User: The target is an alkaline proteinase inhibitor/outer membrane lipoprotein Omp19 domain-containing protein from a Gammaproteobacteria bacterium.

Target sequence: MAPLALLAASVVSAGEESPPLTAEELETLVSGKTAECRKEKDQSQCVTFFSDEGRVVQVLADPEDRKDGRWFLDDADRLCILWDGRIKPLCFVVDRQSDGTYRMVKNGRHLSSMTALFDGNRDGL

Starting minibinder: QSFVDYALAYADKSGAGIRYLYRLLLALYRENTPEAKELLLEIFRNMSARNLARLYNAPDPEVFEAIVKEVQKVKAEEQ

A model of the two together, with the target as the first chain:
Amino acid sequence: MAPLALLAASVVSAGEESPPLTAEELETLVSGKTAECRKEKDQSQCVTFFSDEGRVVQVLADPEDRKDGRWFLDDADRLCILWDGRIKPLCFVVDRQSDGTYRMVKNGRHLSSMTALFDGNRDGL
Amino acid sequence: QSFVDYALAYADKSGAGIRYLYRLLLALYRENTPEAKELLLEIFRNMSARNLARLYNAPDPEVFEAIVKEVQKVKAEEQ
């Protein structure tokens, strides 16, 4: 009557991550808010304001480096950003990490993280 | 300006409205006059996030992407 009990306990605790956010959860998370962010390629910091009217502004590590665009939620529960000058949006699946950050994933690659969110246009962007 | 407001409001109300908005954008794109380009930009600037998402979700997004390319060009030329 060997160690059958070991099997059931081990499997359940792996993969503690939350499921990806739905479009409704994404709207609640970002709409009308300022996000502090991190680009995963080089760990540089950014600040992004998402207006409740679908406008988005991001200031990069140098505050004079600024990007403007439109944001929206698509039918696949993704947060999409169409930067000025671009014809295709960047669309992200977003999930919440155990440390409270939000991981932004495009085509299976973790490109950016939102590390803190604040109500309103905190930085006047 | 008021016909733009009507078109945008109609698109917000129904699937028929979003199809009308798309045909209007395509007509303006094909017209290709300075006035038509100005209206394209005005419609794009004032389009709701929901309707922008719907237009990118259309079965043939390459046509809409061509319109967006023209809008981005018009916007750049106004700078």

Model: Every structure and outcome here is computed, and none is measured.

User: What happens with glycine in place of Ala49 and glutamine in place of Asn57, both in the binder's helix 4?

Model: The mutant ranks better than the start, and both edits carry forward. Ala49 rests against target Phe72, whereas glycine only grazes that ring and target Arg70. Gln57 keeps the hydrogen bond to target Asp75 without asparagine's packing. Removing a methyl group may let the helix settle more comfortably, though either edit could be responsible.

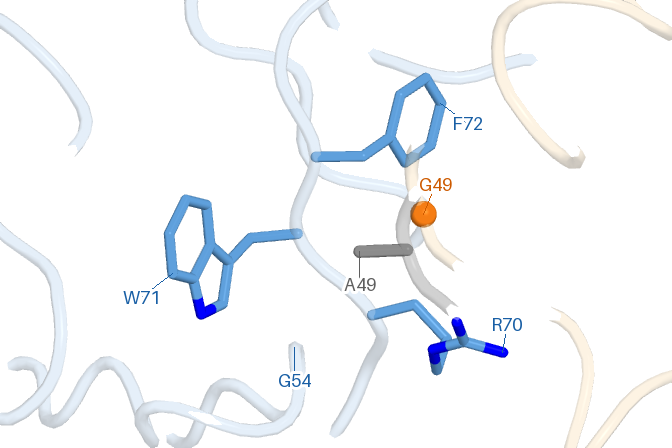
Glycine (orange) in place of Ala49 (gray), with target Gly54, Arg70, Trp71 and Phe72 in blue. The close-ups each come from a single predicted structure, whose polar contacts are dashed; the text goes by what most predictions agree on, which may be fewer bonds.

User: What about glutamate in place of Tyr20, in helix 2, and lysine in place of Glu65, in helix 5?

Model: It ranks lower than the best design so far, so neither edit stays. Position 20 has no stable target contact either way. Lys65 lies against target Ile87 and Lys88 as glutamate does, but brings two positive charges together, a plausible cost. Binder Gln57 also loses its hydrogen bond to target Asp75.

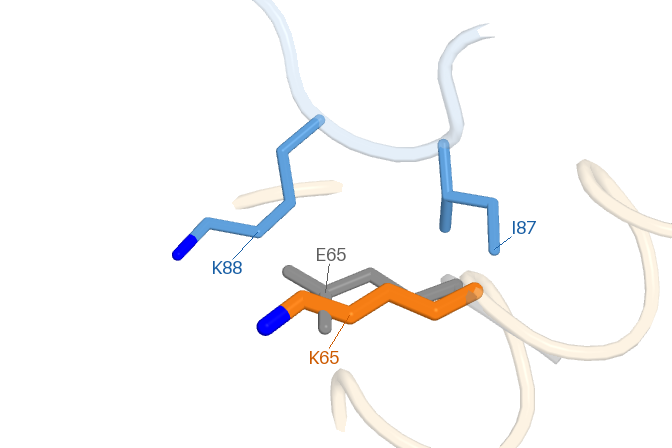
Lysine in place of Glu65, beside target Ile87 and Lys88.

User: And phenylalanine in place of Gln57, with tyrosine in place of Gln72 in helix 5?

Model: That is a large predicted loss. Phe57 trades the hydrogen bond to target Asp75 for packing against target Phe72 and Asp74. Tyr72 retains glutamine's hydrogen bonds to the target backbone at Gly85 and Arg86, while its packing shifts from Asp84 to Ile87. Binder Phe44 comes off target Leu82, and binder Tyr56 off target Phe72, suggesting that the added bulk disturbs existing hydrophobic contacts.

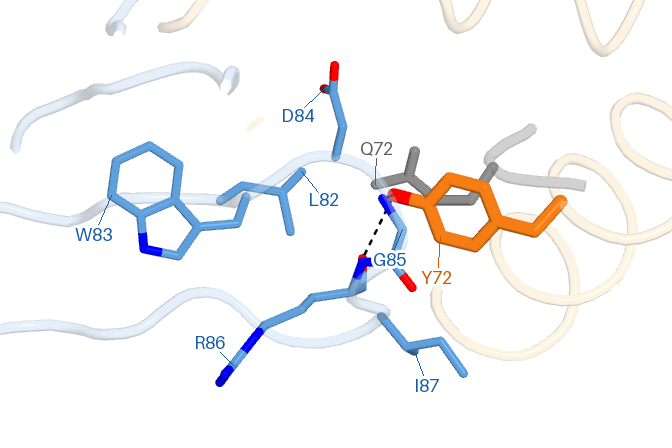
Tyrosine in place of Gln72, with the target stretch from Leu82 to Ile87.

User: How does the binder fare with leucine in place of Phe44, in helix 3, and phenylalanine in place of Leu52, in helix 4?

Model: It ranks far worse. In the best design so far, Phe44 touches target Leu82 and hydrogen-bonds through its backbone to target Arg70, while Leu52 sits against target Arg70 and Phe72. The mutant cannot be placed reliably, so its contacts are unknown. Both edits preserve hydrophobicity, which suggests that shape matters at one or both sites.

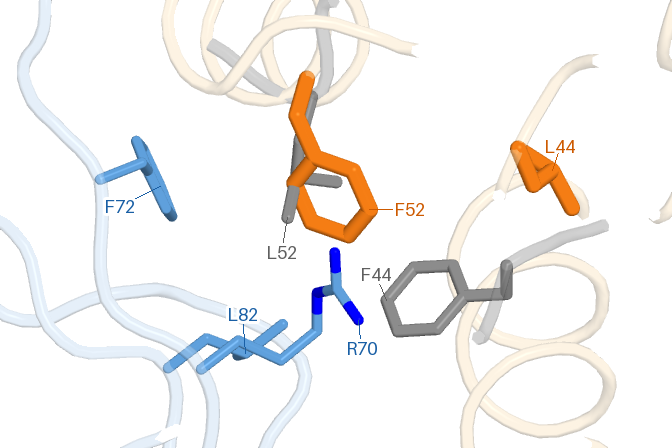
Phenylalanine in place of Leu52 and leucine in place of Phe44, with target Arg70, Phe72 and Leu82.

User: What comes of isoleucine in place of Tyr56, in helix 4, and asparagine in place of Lys75, in helix 5?

Model: This is a far poorer predicted binder, with no dependable docked structure. Tyr56 nestles against target Phe72, Leu82 and Pro89 and hydrogen-bonds to the backbone of Ile87. Lys75 forms a salt bridge with target Asp84. Isoleucine lacks the ring and hydroxyl, and asparagine lacks the charge, so either could do harm.

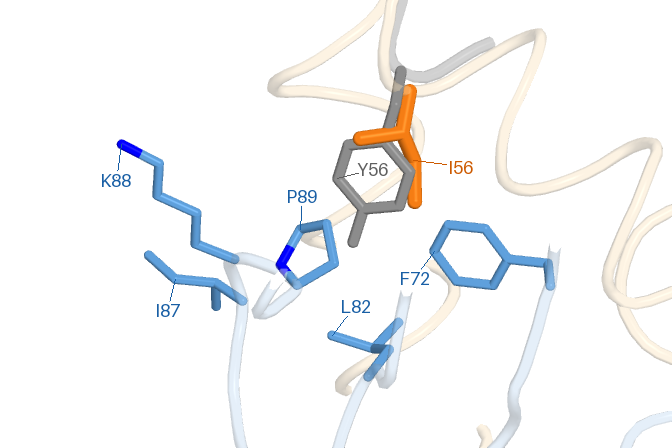
Isoleucine in place of Tyr56, among target Phe72, Leu82, Ile87, Lys88 and Pro89.

User: What about lysine in place of Met47, in the loop before helix 4, and phenylalanine in place of Gln72?

Model: The mutant ranks far lower, and its position on the target is uncertain. Met47 bonds to target Arg70 through its backbone, which says little about side-chain preference. Phenylalanine's side chain cannot reproduce the hydrogen bonds from binder Gln72 to target Gly85 and Arg86, which may contribute.

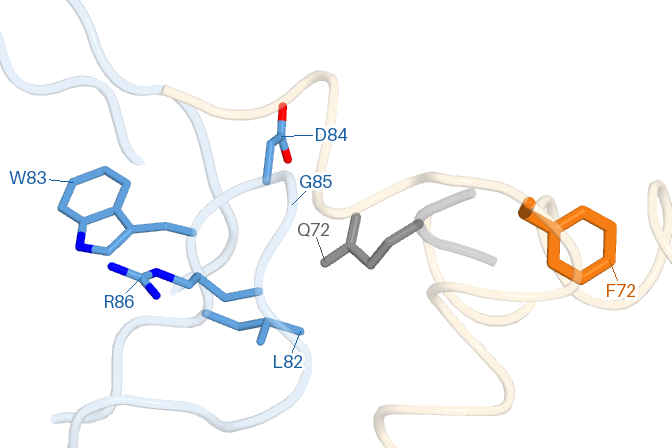
Phenylalanine in place of Gln72, overlaid on the earlier design's pose, with target Leu82 through Arg86.

User: Suppose there is arginine in place of Leu52 and alanine in place of Gln72?

Model: It underperforms heavily in silico, with no trustworthy binding arrangement. Arginine would put a positive charge where leucine meets target Phe72 and the positively charged Arg70. Alanine has no polar side chain to offer the target backbone at Gly85 and Arg86. Both are plausible causes.

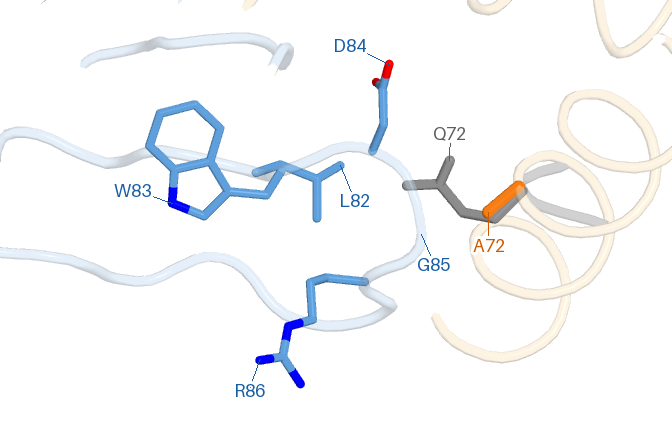
Alanine in place of Gln72, overlaid on the earlier design's pose, with target Leu82 through Arg86.

User: And tyrosine in place of Gln57, with arginine in place of Glu65?

Model: The predicted loss is large, and the complex is unresolved. A bulky ring replaces the amide that bonds to target Asp75, and arginine would bring positive charge near target Lys88. This echoes the earlier phenylalanine and lysine edits at these positions, without separating their effects.

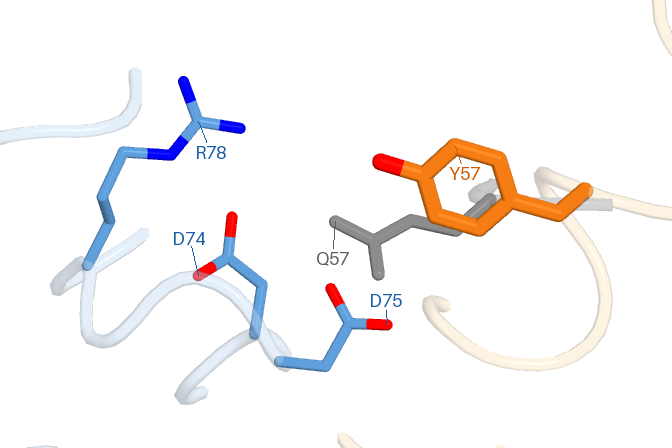
Tyrosine in place of Gln57, overlaid on the earlier design's pose, with target Asp74, Asp75 and Arg78.

User: What follows from phenylalanine in place of Tyr56 and histidine in place of Val68, in helix 5?

Model: The mutant ranks far worse and has no reliable placement. Phenylalanine keeps the ring but lacks the hydroxyl for bonding to the backbone of target Ile87. Histidine is larger and more polar than the valine that leans on that same isoleucine. The missing bond, crowding or both may be responsible.

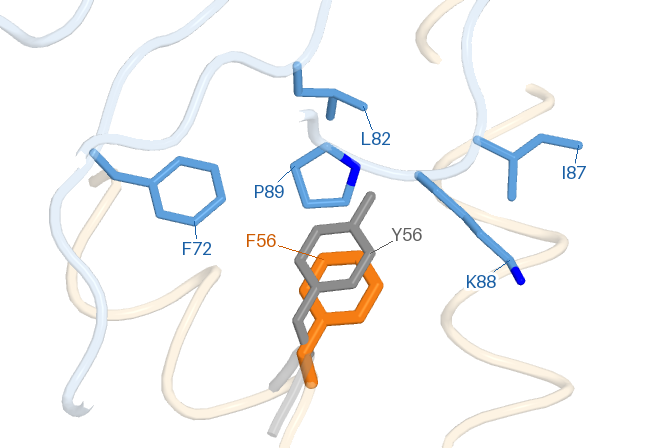
Phenylalanine in place of Tyr56, overlaid on the earlier design's pose, with target Phe72, Leu82, Ile87 and Pro89.

User: How about serine in place of Met47 and threonine in place of Val68?

Model: It is a much poorer predicted binder, too uncertain in position to assign contacts. Threonine is about valine's size but would bring a hydroxyl against hydrophobic target Ile87. Serine could in principle keep the backbone bond to target Arg70, so the old contacts do not fully explain so large a drop.

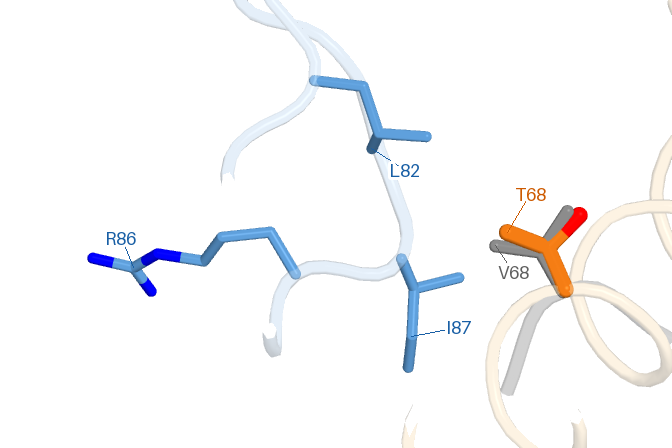
Threonine in place of Val68, overlaid on the earlier design's pose, with target Leu82, Arg86 and Ile87.

User: What about methionine in place of Gln1, glycine in place of Ala53 and valine in place of Glu70?

Model: This is a predicted gain, and all three edits carry forward. Binder positions 1, at the chain's start, and 70, in helix 5, make no lasting target contact before or after. In helix 4, Ala53 presses on target Phe72, which glycine merely brushes. Binder Glu65 gains a salt bridge with target Lys88, and binder Gln57 moves its hydrogen bond to the backbone of target Asp75. The smaller residue may allow a subtle reseating, but its effect is not isolated.

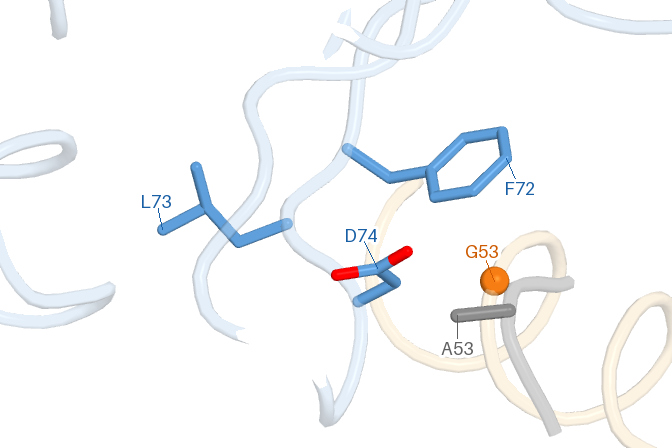
Glycine in place of Ala53, near target Phe72, Leu73 and Asp74.

User: And threonine in place of Tyr56, with tryptophan in place of Gln72?

Model: The mutant ranks lower than the best design so far. Thr56 still touches target Phe72 but gives up Leu82, Pro89 and the bond to Ile87. Trp72 keeps the packing against target Asp84 and Gly85 and the bond to Arg86, losing the one to Gly85. Binder Glu65 also loses its salt bridge. A new hydrogen bond between the backbones of binder Gly49 and target Glu53 apparently does not compensate.

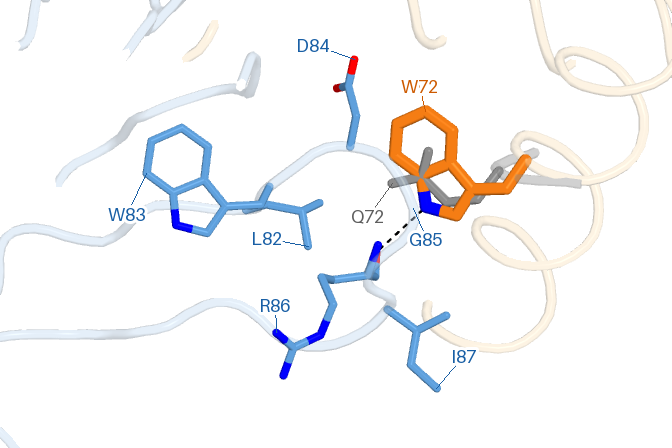
Tryptophan in place of Gln72, with target Leu82 through Ile87.

User: What happens with glutamate in place of Arg45, tryptophan in place of Tyr56 and phenylalanine in place of Lys69?

Model: It underperforms by a wide margin in silico. In helix 3, Glu45 keeps the backbone bond to target Arg55 and adds a salt bridge. In helix 5, Phe69 meets target Ile87 as lysine does. Trp56, however, loses target Phe72 and the bond to Ile87, lying instead along Leu82 and Ile87 through Pro89. Binder Phe44 leaves target Leu82, binder Glu65 leaves target Ile87, and binder Lys75 approaches the like charge of target Arg55. These disruptions seem to outweigh the new salt bridge.

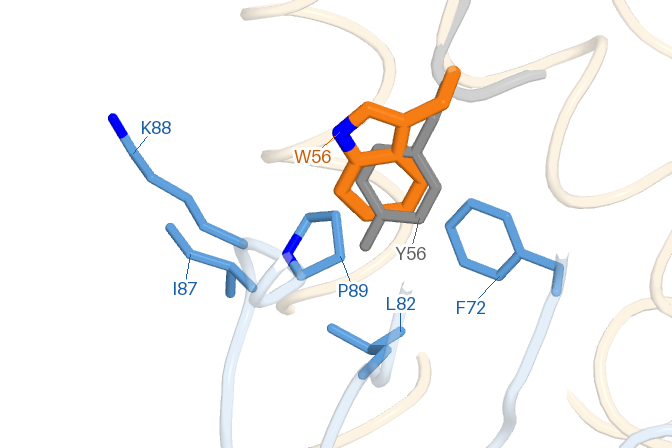
Tryptophan in place of Tyr56, among target Phe72, Leu82, Ile87, Lys88 and Pro89.

User: How about phenylalanine in place of Tyr22, in helix 2, and valine in place of Pro61, in helix 5?

Model: The mutant outperforms the best design so far in silico, and both edits are kept. Neither position consistently touches the target before or after, so contacts do not explain the gain. An effect on the binder's own packing or helix geometry is possible.

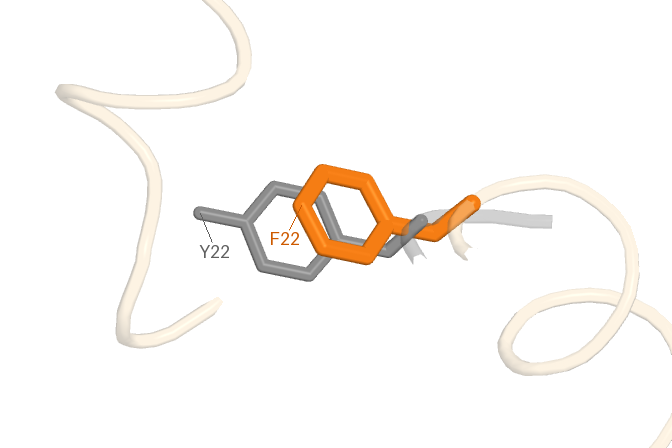
Phenylalanine in place of Tyr22, with no target residue close enough to draw.

User: What comes of tryptophan in place of Gly53 and histidine in place of Gln57?

Model: A large predicted loss follows, with no credible docking. Gly53 skims target Phe72, and there may be no room for tryptophan. Histidine may also struggle to mimic the flexible Gln57, which lies against target Asp74 and Asp75 and bonds to the latter's backbone.

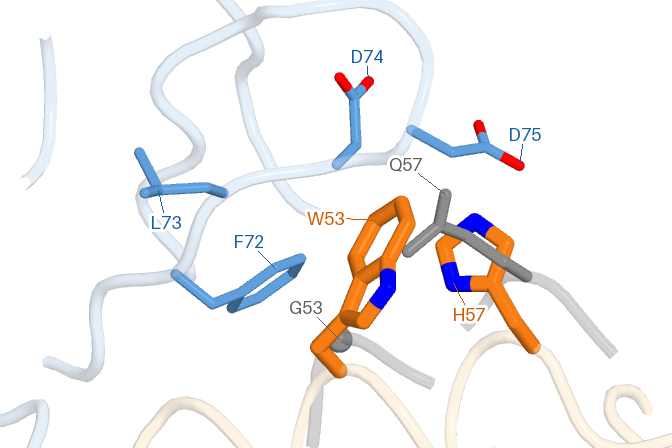
Tryptophan in place of Gly53 and histidine in place of Gln57, with target Phe72 through Asp75.

User: And leucine in place of Gly49, with asparagine in place of Gln72?

Model: This mutant ranks far lower, and its binding geometry is unclear. Gly49 lightly touches target Glu53, Gly54 and Arg70 through Phe72, a surface leucine might crowd. Asparagine keeps glutamine's amide but is one carbon shorter, perhaps too short to reach target Gly85 and Arg86.

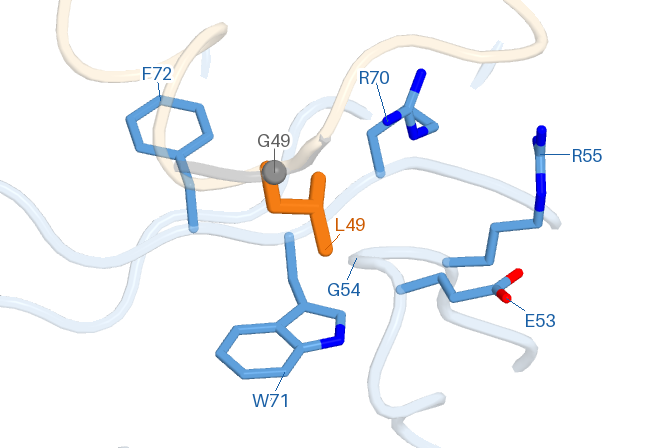
Leucine in place of Gly49, overlaid on the earlier design's pose, with target Glu53 through Arg55 and Arg70 through Phe72.

User: What about phenylalanine in place of Met47 and leucine in place of Gly53?

Model: It is a far poorer predicted binder, without a convincing complex. Leucine, like tryptophan, adds bulk beside target Phe72, consistent with limited space at binder position 53. The ring at position 47 could also unsettle the loop whose backbone bonds to target Arg70.

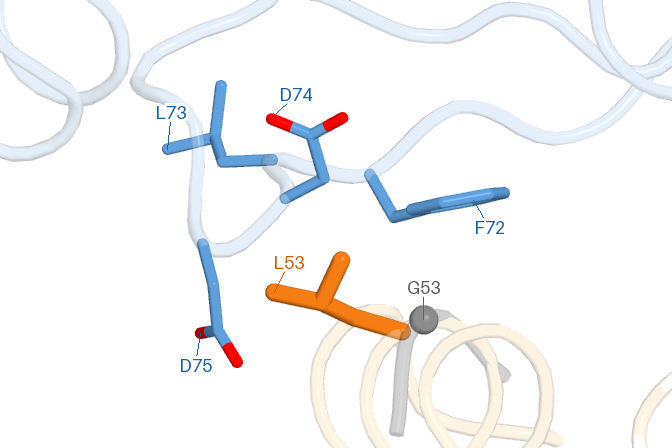
Leucine in place of Gly53, overlaid on the earlier design's pose, with target Phe72 through Asp75.

User: And threonine in place of Phe44, with phenylalanine in place of Val68?

Model: The mutant ranks far worse and cannot be positioned with confidence. Threonine probably cannot match Phe44's fit against target Leu82. Val68 only grazes target Leu82, Arg86 and Ile87 in the best design so far, but light contact need not mean room for a ring.

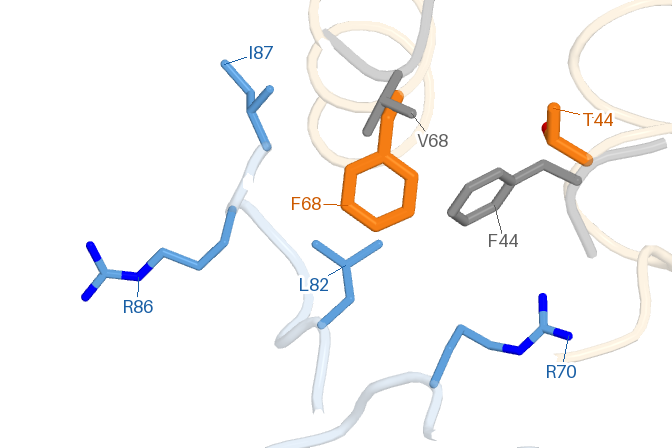
Threonine in place of Phe44 and phenylalanine in place of Val68, with target Arg70, Leu82, Arg86 and Ile87.

User: Which design ranks highest overall?

Model: The one carrying Met1, Phe22, Gly49, Gly53, Gln57, Val61 and Val70. It ranks far better than the start, and its interface is predicted with confidence.

Final sequence: MSFVDYALAYADKSGAGIRYLFRLLLALYRENTPEAKELLLEIFRNMSGRNLGRLYQAPDVEVFEAIVKVVQKVKAEEQ

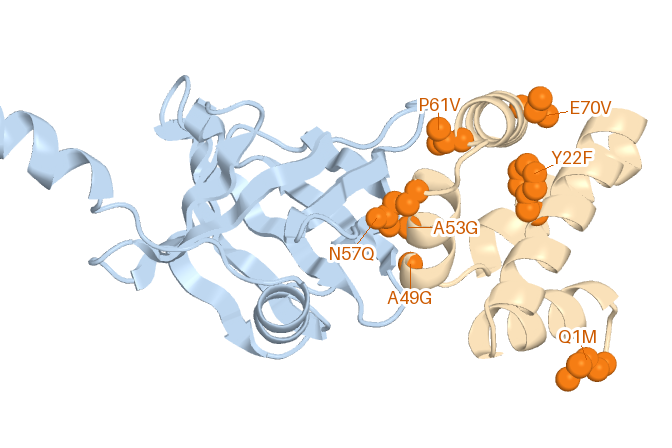
The whole final complex, with the target pale blue, the binder pale orange and side chains that differ from the start as orange spheres.

User: What does this target want from a binder?

Model: The predictions favor a closely fitted hydrophobic center, although every mutant combines edits, so individual preferences are inferred. Binder Phe44 covers target Leu82, and binder Leu52 meets target Arg70 and Phe72. Binder Tyr56 supplies a ring for target Phe72, Leu82 and Pro89, plus a hydroxyl for the backbone of Ile87. The binder's backbone holds target Arg70 from positions 44 and 47, and target Arg55 from position 45.

Around that center, they favor glutamine at 57 for the target backbone at Asp75, and glutamine at 72 for that at Gly85 and Arg86. Binder Glu65 and Lys75 offer opposite charges to target Lys88 and Asp84, while binder Lys69 rests on target Ile87.

They also favor glycine at binder positions 49 and 53, and retaining Met47 and Val68. They disfavor bulk at 49 and 53, positive charge at 65, aromatic rings at 57 and 72, a shorter side chain at 72, and reshaping binder Phe44, Leu52 or Tyr56.